# Side-chain substitutions in a minibinder against an AAA family ATPase

The target is an AAA family ATPase.

Target sequence: MRKTCVFIIGTNASGKSTVARKLIESFGGVESYKDGISSTRDGVAFAGRYDVKYGGVDNLNGTTILRDIVKKALESTDCIICEGMRLKCWGQNLTHAMFNADRQIVIFLYAPLQEIQKRLAERSNGTLSKDIIRGQRESAHSAKKWQTAGCDVVAIDTTKQTPDQIADFIINKINL

Starting binder sequence: MKNEAIMSFKELYDAAAEKVEKMSEEEFQKRKKQLKELAKKDGEEGKEKYEFTKEDLIILLAVFRIFPPE

A model of the two together, with the target as the first chain:
Amino acid sequence: MRKTCVFIIGTNASGKSTVARKLIESFGGVESYKDGISSTRDGVAFAGRYDVKYGGVDNLNGTTILRDIVKKALESTDCIICEGMRLKCWGQNLTHAMFNADRQIVIFLYAPLQEIQKRLAERSNGTLSKDIIRGQRESAHSAKKWQTAGCDVVAIDTTKQTPDQIADFIINKINL
Amino acid sequence: MKNEAIMSFKELYDAAAEKVEKMSEEEFQKRKKQLKELAKKDGEEGKEKYEFTKEDLIILLAVFRIFPPE
């Protein structure tokens, strides 16, 4: 049976969490959370919890445990999805997590700098965010490293695709 | 340059790299200077002295389109 691991990456305000929550909804909602794994009704797992404001991988105690979480999830399901800001920092721990699966998919969500600035300002009632350029640089460099490592890396312009459309694309890609 | 909403990262990056490679040396240096100024406003001032690479310019100028198109 083919095991699949999906990483959803991108800068803050790139829509990662929104897409992940729409995917969870499409898979029938989270039925249980145990050992860092959110299990949905339809059997697709998600790393981390989603019943808090800042969920997913960013809610875990570091990225060092993600390898074990992905391994454990894939013992009982065919697909695990991971999303979070910490996934932009490519490294050995994340590589070991991803390559527990037979199929490695990376969804790189992006938008122009000015659009990211606008989204972040709207979330903070006009307060300007800092380090956006560093975040964009790091997320895209991570995507390139995943491509070089042999992962299937798909880039999605979030100014041209809604969160619902992105979720539908990911569901269809997983089922191929 | 192709502007599809969904594409492989390789296609996106290669198209952006081609755009940067077609810049004159004068435009390349102008954009590099502008990027350094923009990064200072973004809060990178004083944290580390970072020299933007060609790859950084491909990503920031062409992929993320940090300046409006001419």
């Amino acid at each position: 049976m083919r095991k699949t691991c999906v990483f959803i990456i991108g800068t803050n305000a790139s829509g990662k969490s929104t897409v992940a929550r729409k995917l969870i909804e499409s898979f029938g909602g989270v039925e249980s959370y145990k050992d860092g794994i959110s299990s949905t009704r339809d059997g697709v797992a998600f790393a981390g919890r989603y019943d808090v404001k800042y969920g997913g991988v960013d809610n875990l105690n570091g990225t060092t445990i993600l390898r074990d979480i992905v391994k454990k999830a894939l013992e009982s399901t065919d697909c695990i999805i991971c999303e979070g800001m910490r996934l932009k920092c490519w490294g050995q721990n994340l590589t070991h997590a991803m390559f527990n699966a037979d199929r490695q998919i990376v969804i790189f969500l992006y938008a122009p700098l000015q659009e990211i600035q606008k989204r972040l300002a709207e979330r903070s009632n006009g307060t300007l965010s800092k380090d956006i350029i560093r975040g964009q640089r790091e997320s895209a460099h991570s995507a390139k490293k995943w491509q070089t490592a042999g992962c299937d890396v798909v880039a999605i312009d979030t100014t041209k695709q809604t969160p619902d459309q992105i979720a539908d694309f990911i569901i269809n890609k997983i089922n191929l | 340059m192709k502007n599809e909403a969904i594409m492989s990262f390789k296609e996106l990056y290669d198209a952006a790299a081609e755009k940067v490679e077609k810049m004159s040396e004068e435009e390349f240096q102008k954009r590099k200077k502008q990027l350094k100024e923009l990064a200072k406003k973004d809060g990178e001032e004083g944290k580390e002295k970072y020299e933007f690479t060609k790859e950084d310019l491909i990503i920031l100028l062409a992929v993320f389109r940090i300046f409006p198109p001419e």

Every structure and every effect on binding described here is a computed prediction, not a measurement.

## Asn3 to Thr

The binder's Asn3 lies in a loop, where its backbone hydrogen-bonds to the target's Lys160. Once Thr replaces it, the binder is predicted to grip about as tightly as the starting design, which remains the current lead. Thr3 keeps the bond, probably because a backbone contact asks little of the side chain.

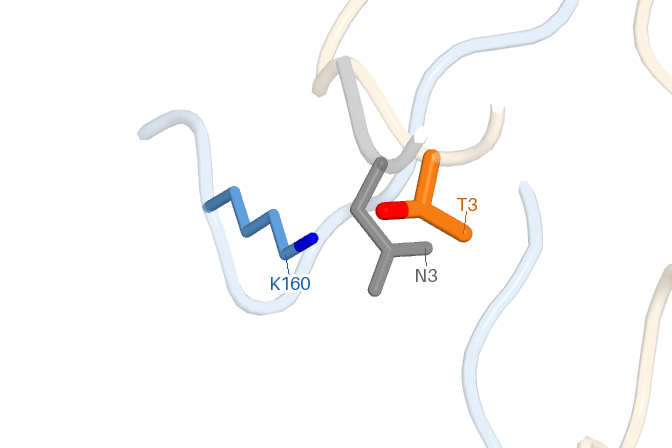
Asn3 to Thr beside the target's Lys160, with the old side chain gray, the new one orange and target residues blue. The close-ups each come from a single predicted structure, whose polar contacts are dashed; the discussion ignores those that don't recur across predictions.

## Phe64 to Arg

Phe64, in the binder's third helix, packs against the target's Tyr110, Gln136 and Ala140 and shares a backbone hydrogen bond with Leu113. If the binder takes on Arg here, its engagement is expected to be impaired. Arg64 finds no stable partner, suggesting that a long, charged side chain fits this site poorly.

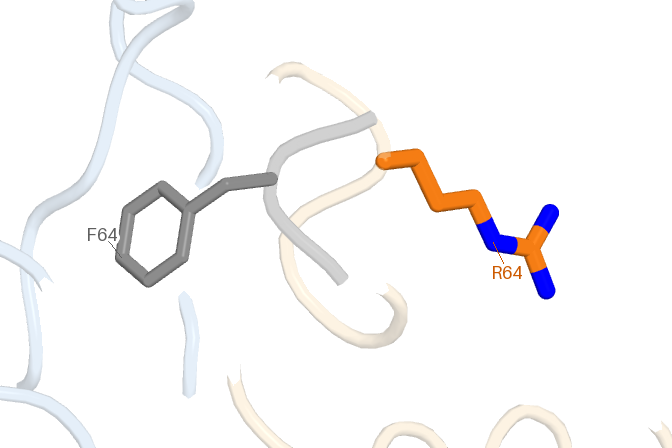
Phe64 to Arg, with the old binder laid onto the new pose and no target residue near enough to draw.

## Leu12 to Asn, Leu38 to Ala and Arg65 to Ser

Leu12, in the binder's first helix, touches the target's Tyr110 and Ala155, while Leu38, in the second, touches Ile133. The loop residue Arg65 rests on the target's Pro112 and forms a salt bridge with Asp157. Predicted affinity drops sharply, and the variant cannot be placed reliably on the target. Losing two hydrophobic side chains and a charge pair may be too much at once, but their effects cannot be separated.

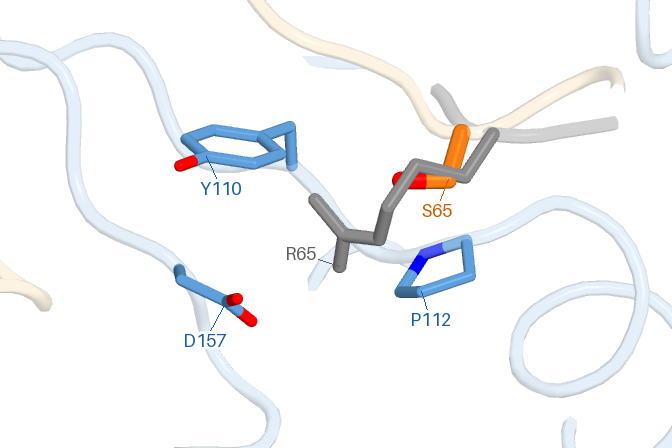
Arg65 to Ser, with the target's Tyr110, Pro112 and Asp157.

## Phe9 to Leu

Phe9, in the binder's first helix, sits among the target's Phe108, Ala143, Lys144 and Val153, and bonds to Val153 backbone to backbone. With Leu in its place, the binder is predicted to grip far more loosely than the current lead. Leu9 reaches the same residues and Gln147, but the backbone bond disappears, as do binder Lys10's contacts with Gln147. Hydrophobicity alone seems insufficient: the pocket probably needs a broad, flat ring.

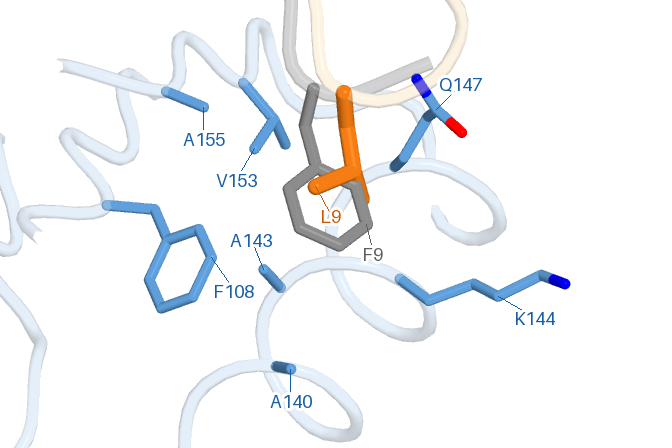
Phe9 to Leu, with target residues including Phe108, Ala143, Lys144 and Val153.

## Phe9 to Gln

This variant puts a polar amide into the same pocket beside the target's Phe108. Modelled engagement is severely impaired. Gln9 preserves the backbone bond to the target's Val153 but no longer packs against Phe108 or Lys144. Since the variant suffers even with that bond intact, the missing ring is the likelier explanation for both results.

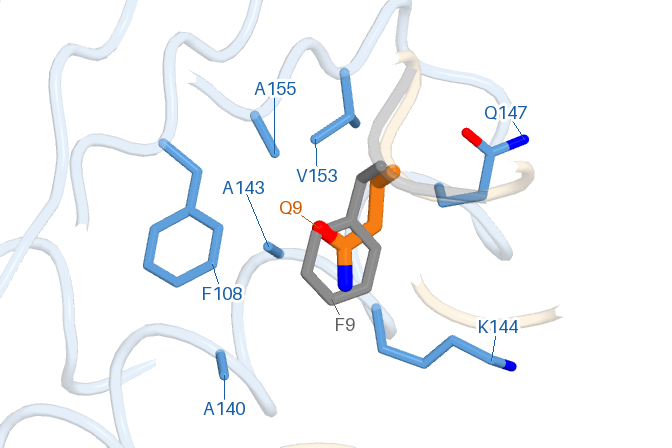
Phe9 to Gln, with target residues including Phe108, Ala143, Gln147 and Val153.

## Asp42 to Leu, Lys47 to Leu and Ile59 to Val

Asp42, in the binder's second helix, hydrogen-bonds to the target backbone from Asp131 to Ile133. The loop residue Lys47 lies near the target's similarly charged Arg134, and Ile59, in the third helix, touches Ala140 and His141. Predicted affinity goes up, and this variant becomes the current lead.

Both new leucines pack against the target's Ile133, Val59 keeps the old contacts, and binder Glu44 gains a hydrogen bond to the backbone of Ile132. Covering a hydrophobic side chain while relieving charge repulsion plausibly helps, though no single substitution can be credited.

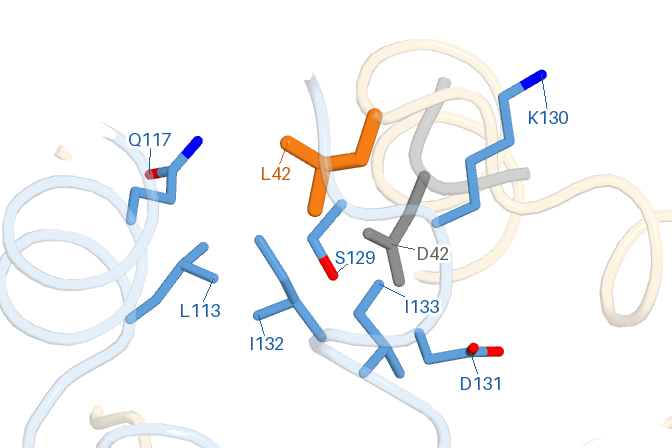
Asp42 to Leu, with target residues including Asp131, Ile132 and Ile133.

## Asn3 to Asp, Leu47 to Phe and Glu70 to Gln

In the current lead, Asn3 only grazes the target's Lys160, Leu47 touches Ile133, and the terminal Glu70 has no lasting contact. Once these substitutions are made, the predicted grip is about the same, and they are not kept. Asp3 forms a salt bridge with the target's Lys160, Phe47 extends to Arg134, and Gln70 stays free. Lost packing at binder Tyr50 and Phe52 may offset the gains.

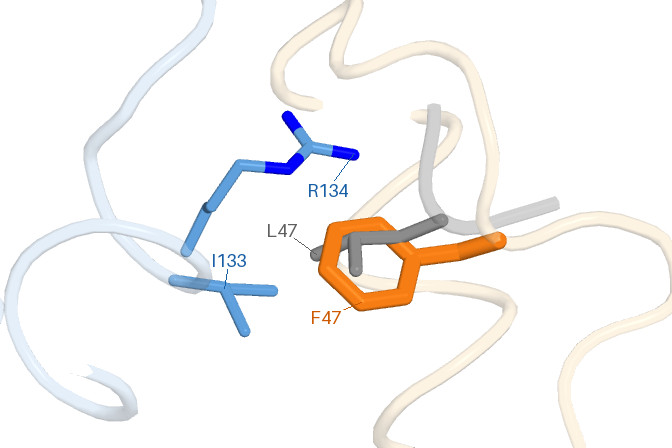
Leu47 to Phe, with the target's Ile133 and Arg134.

## Arg65 to Trp

The binder's Arg65 touches the target's Pro112 and pairs with Asp157, but also lies near the positive Lys160. If the binder takes on Trp, its engagement is expected to be preserved, so the current lead stands. Trp65 retains only the Pro112 contact. The salt bridge seems dispensable, perhaps because a nearby repulsion leaves with it.

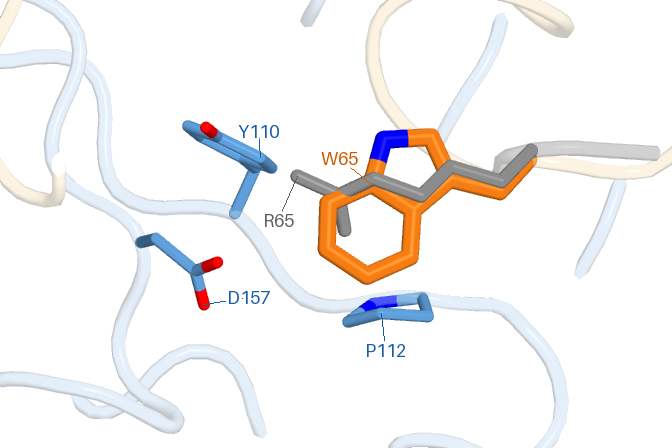
Arg65 to Trp, with the target's Tyr110, Pro112 and Asp157.

## Glu44 to Pro, Leu60 to Tyr and Glu70 to Val

The binder's loop residue Glu44 hydrogen-bonds to the target backbone at Ile132, Ile133 and Arg134. Leu60, in the third helix, touches the target's Arg137, and Glu70 is free. Predicted affinity goes down. Pro44 touches only the target's Lys130, Tyr60 gains a bond to the backbone of Ile133, and Val70 contacts nothing. The loss of Glu44's hydrogen bonds is a plausible cause, though this variant does not isolate it.

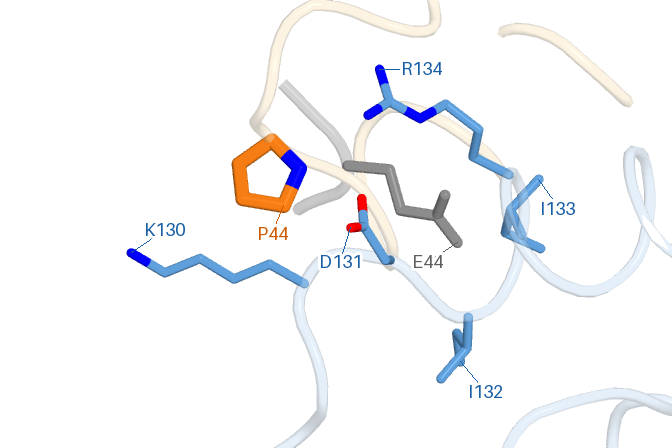
Glu44 to Pro, with the target's Lys130, Asp131, Ile132, Ile133 and Arg134.

## Leu12 to Phe, Glu55 to Trp and Leu60 to Ala

Leu12 rests on the target's Tyr110. In the binder's third helix, Glu55 brushes the target's His141 and Leu60 meets Arg137. With all three replaced, the binder is predicted to grip more loosely than the current lead. Phe12 adds the target's Phe108 and Ala155, and Trp55 spreads over Arg137, Ala140 and His141. However, Ala60 loses contact and binder Asp56 loses its bond to His141. The larger rings may disturb the surrounding fit.

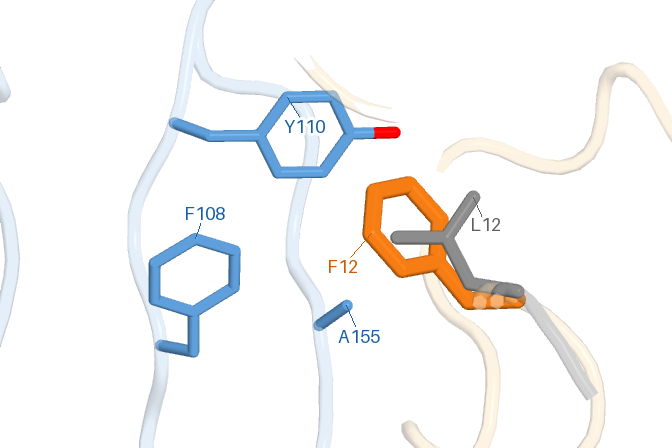
Leu12 to Phe, with the target's Phe108, Tyr110 and Ala155.

## Leu12 to Met, Asp56 to Glu and Glu70 to Tyr

Asp56, in the binder's third helix, packs against the target's Arg137, forms a salt bridge with it and hydrogen-bonds to His141. Leu12 touches the target's Tyr110, while Glu70 has no partner. Together, the substitutions are expected to impair engagement. Glu56 keeps both polar links but not the packing, Met12 adds the target's Ala155, and Tyr70 stays free. These modest changes do not clearly explain the result.

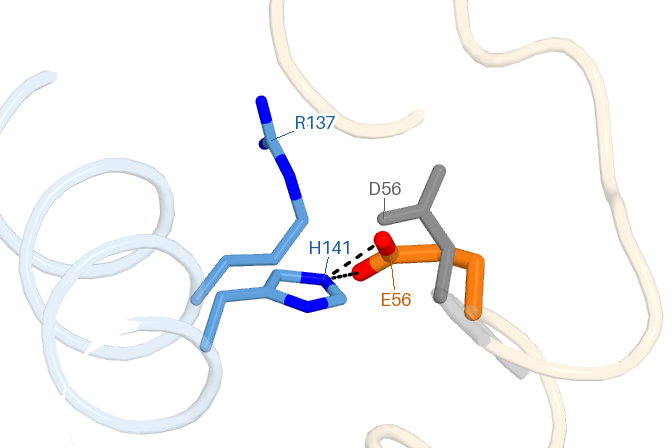
Asp56 to Glu, with the target's Arg137 and His141.

## Leu12 to Phe, Asp56 to Phe and Glu70 to Asp

The same binder positions change again: Leu12 beside the target's Tyr110, Asp56 between Arg137 and His141, and the unpaired Glu70. Predicted affinity falls steeply. Phe12 again reaches the target's Phe108 and Ala155, and Asp70 touches nothing. Phe56 lies against Arg137 but forms neither polar link, and binder Tyr50 loses its own bond to that arginine. Dismantling this network probably contributes, although Phe12 may share the blame.

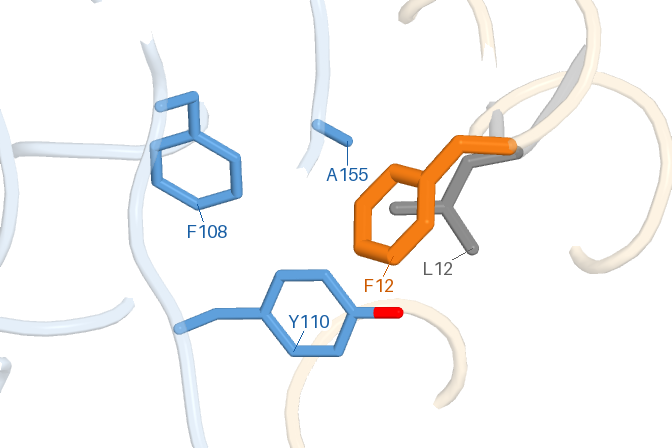
Leu12 to Phe, shown with target residues Phe108, Tyr110 and Ala155.

## Ile6 to Arg, Leu38 to Ile and Gly43 to Lys

Ile6, on the binder's strand, packs against the target's Ile156, Gln161 and Phe169. Leu38 touches the target's Leu113 and Ile133, and the loop residue Gly43 skims Lys130. Once these are replaced, the predicted grip matches that of the current lead, which is retained. Arg6 keeps the packing, probably through its aliphatic stem, and adds a hydrogen bond to the target's Gln161. Ile38 holds only Ile133, and Lys43 remains peripheral.

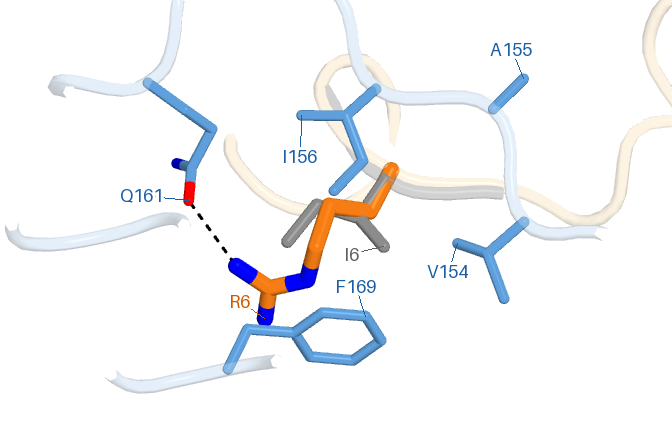
Ile6 to Arg, with target residues including Ile156, Gln161 and Phe169.

## Phe64 to Asn

The binder's Phe64 now packs against the target's Pro112, Leu113, Ile132, Ile133 and Gln136. If the binder takes on Asn, its engagement is expected to be enhanced, and this variant becomes the current lead.

Asn64 hydrogen-bonds to the target's Gln136 and the backbone of Leu113. Binder Leu42 gains packing on Leu113, Leu60 on Ile133, and Arg65 bonds to Tyr110. A short, neutral amide apparently satisfies these polar groups while letting its neighbors settle closer, which the long, charged Arg evidently could not do in the starting design.

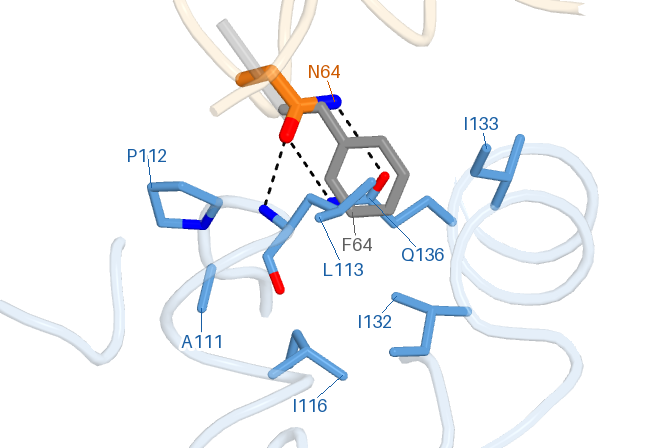
Phe64 to Asn, with target residues including Pro112, Leu113, Ile133 and Gln136.

## Asn3 to Lys, Glu21 to Asn and Val59 to Ile

Asn3 here bonds to the target's Lys160 through both backbone and side chain. Glu21, in the binder's first helix, makes no steady contact, and Val59 touches the target's Ala140 and His141. Predicted affinity declines. Lys3 keeps only the backbone bond, and Asn21 stays free. Ile59 adds the target's Arg137, but binder Leu38 and Leu42 lose Leu113, and Leu60 loses Ile133. Either extra bulk at 59 or like charges near Lys160 could be responsible.

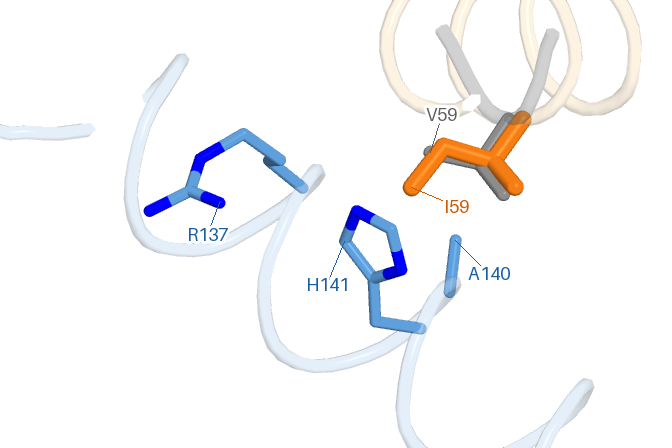
Val59 to Ile, with the target's Arg137, Ala140 and His141.

## Asn3 to Trp, Phe9 to Arg and Phe52 to Val

Asn3 bonds to the target's Lys160, Phe9 fills the pocket beside Phe108, and the binder's loop residue Phe52 touches Ile133. With these substitutions, the binder is predicted to grip far more loosely, and no dependable bound arrangement emerges. Given the earlier results at position 9, exchanging its ring for a charge is the leading suspect, though the other changes may contribute.

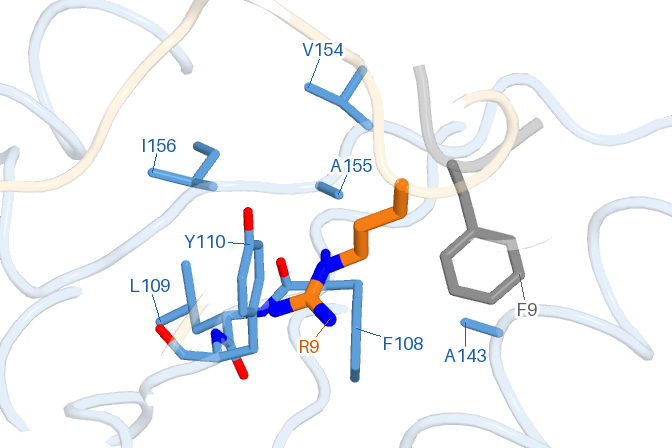
Phe9 to Arg, with the variant laid onto the earlier design's pose near target residues including Phe108, Tyr110 and Ala143.

## Glu44 to Leu

The binder's Glu44 lies near the target's negative Asp131 while hydrogen-bonding to the backbone of Ile132, Ile133 and Arg134. If Leu takes its place, engagement is expected to be greatly impaired. Leu44 touches both isoleucines but makes none of those bonds, and binder Leu38 and Leu42 lose hold of Ile133. As the Pro variant also suggested, the carboxylate seems to anchor this region, outweighing any repulsion from Asp131.

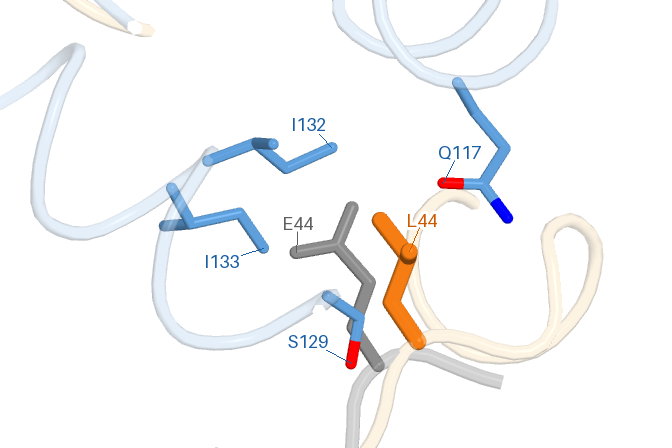
Glu44 to Leu, with the old binder laid onto the new pose near the target's Gln117, Ser129, Ile132 and Ile133.

## Glu45 to Leu

Glu45, the next residue in that binder loop, has no persistent contact with the target. Predicted affinity stays flat when it becomes Leu, and the current lead is unchanged. Leu45 also finds no partner, which probably explains why the same substitution has such different effects one position apart.

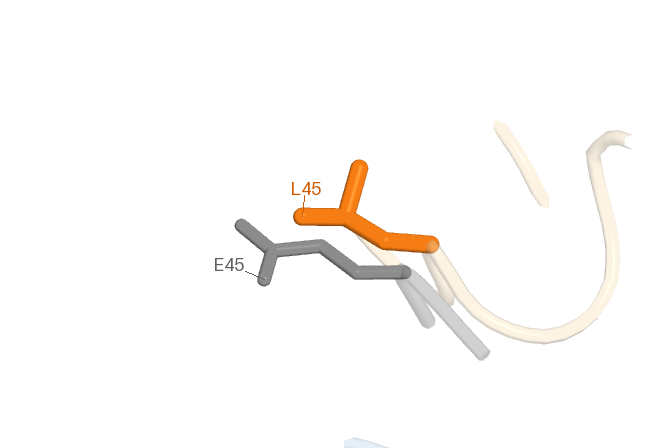
Glu45 to Leu, with no target residue close enough to draw.

## The resulting design

The best design carries Asp42 to Leu, Lys47 to Leu, Ile59 to Val and Phe64 to Asn. It is predicted to bind better than the starting design, with a confidently modelled interface.

Final binder sequence: MKNEAIMSFKELYDAAAEKVEKMSEEEFQKRKKQLKELAKKLGEEGLEKYEFTKEDLIVLLAVNRIFPPE

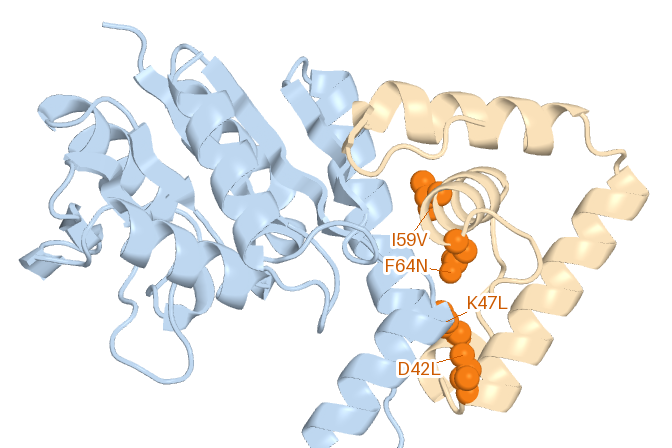
The final complex, with the target pale blue, the binder pale orange and side chains that differ from the start as orange spheres.

## What this target wants from a binder

The predictions most clearly favor Phe at binder position 9, in the pocket beside the target's Phe108, and Glu at 44, against the backbone from Ile132 to Arg134. At 64 they favor a small amide that can bond to the target's Leu113 and Gln136. Binder Ala5 and Met7 also retain backbone bonds to the target's Asp157 and Ala155, though neither was varied.

Combined substitutions give less certain support to hydrophobic side chains at binder positions 38, 42, 47 and 60 around the target's Ile133, Asp at 56 facing Arg137 and His141, a compact Val at 59, and Leu at 12 against Tyr110. Binder positions 3, 6, 43, 45, 65 and 70 each accept some change without predicted gain.

The predictions argue against removing the ring at 9, placing Arg at 64, or trading the polar bonds at 44, and probably 56, for hydrophobic bulk. An added contact appears to help only when the surrounding fit survives.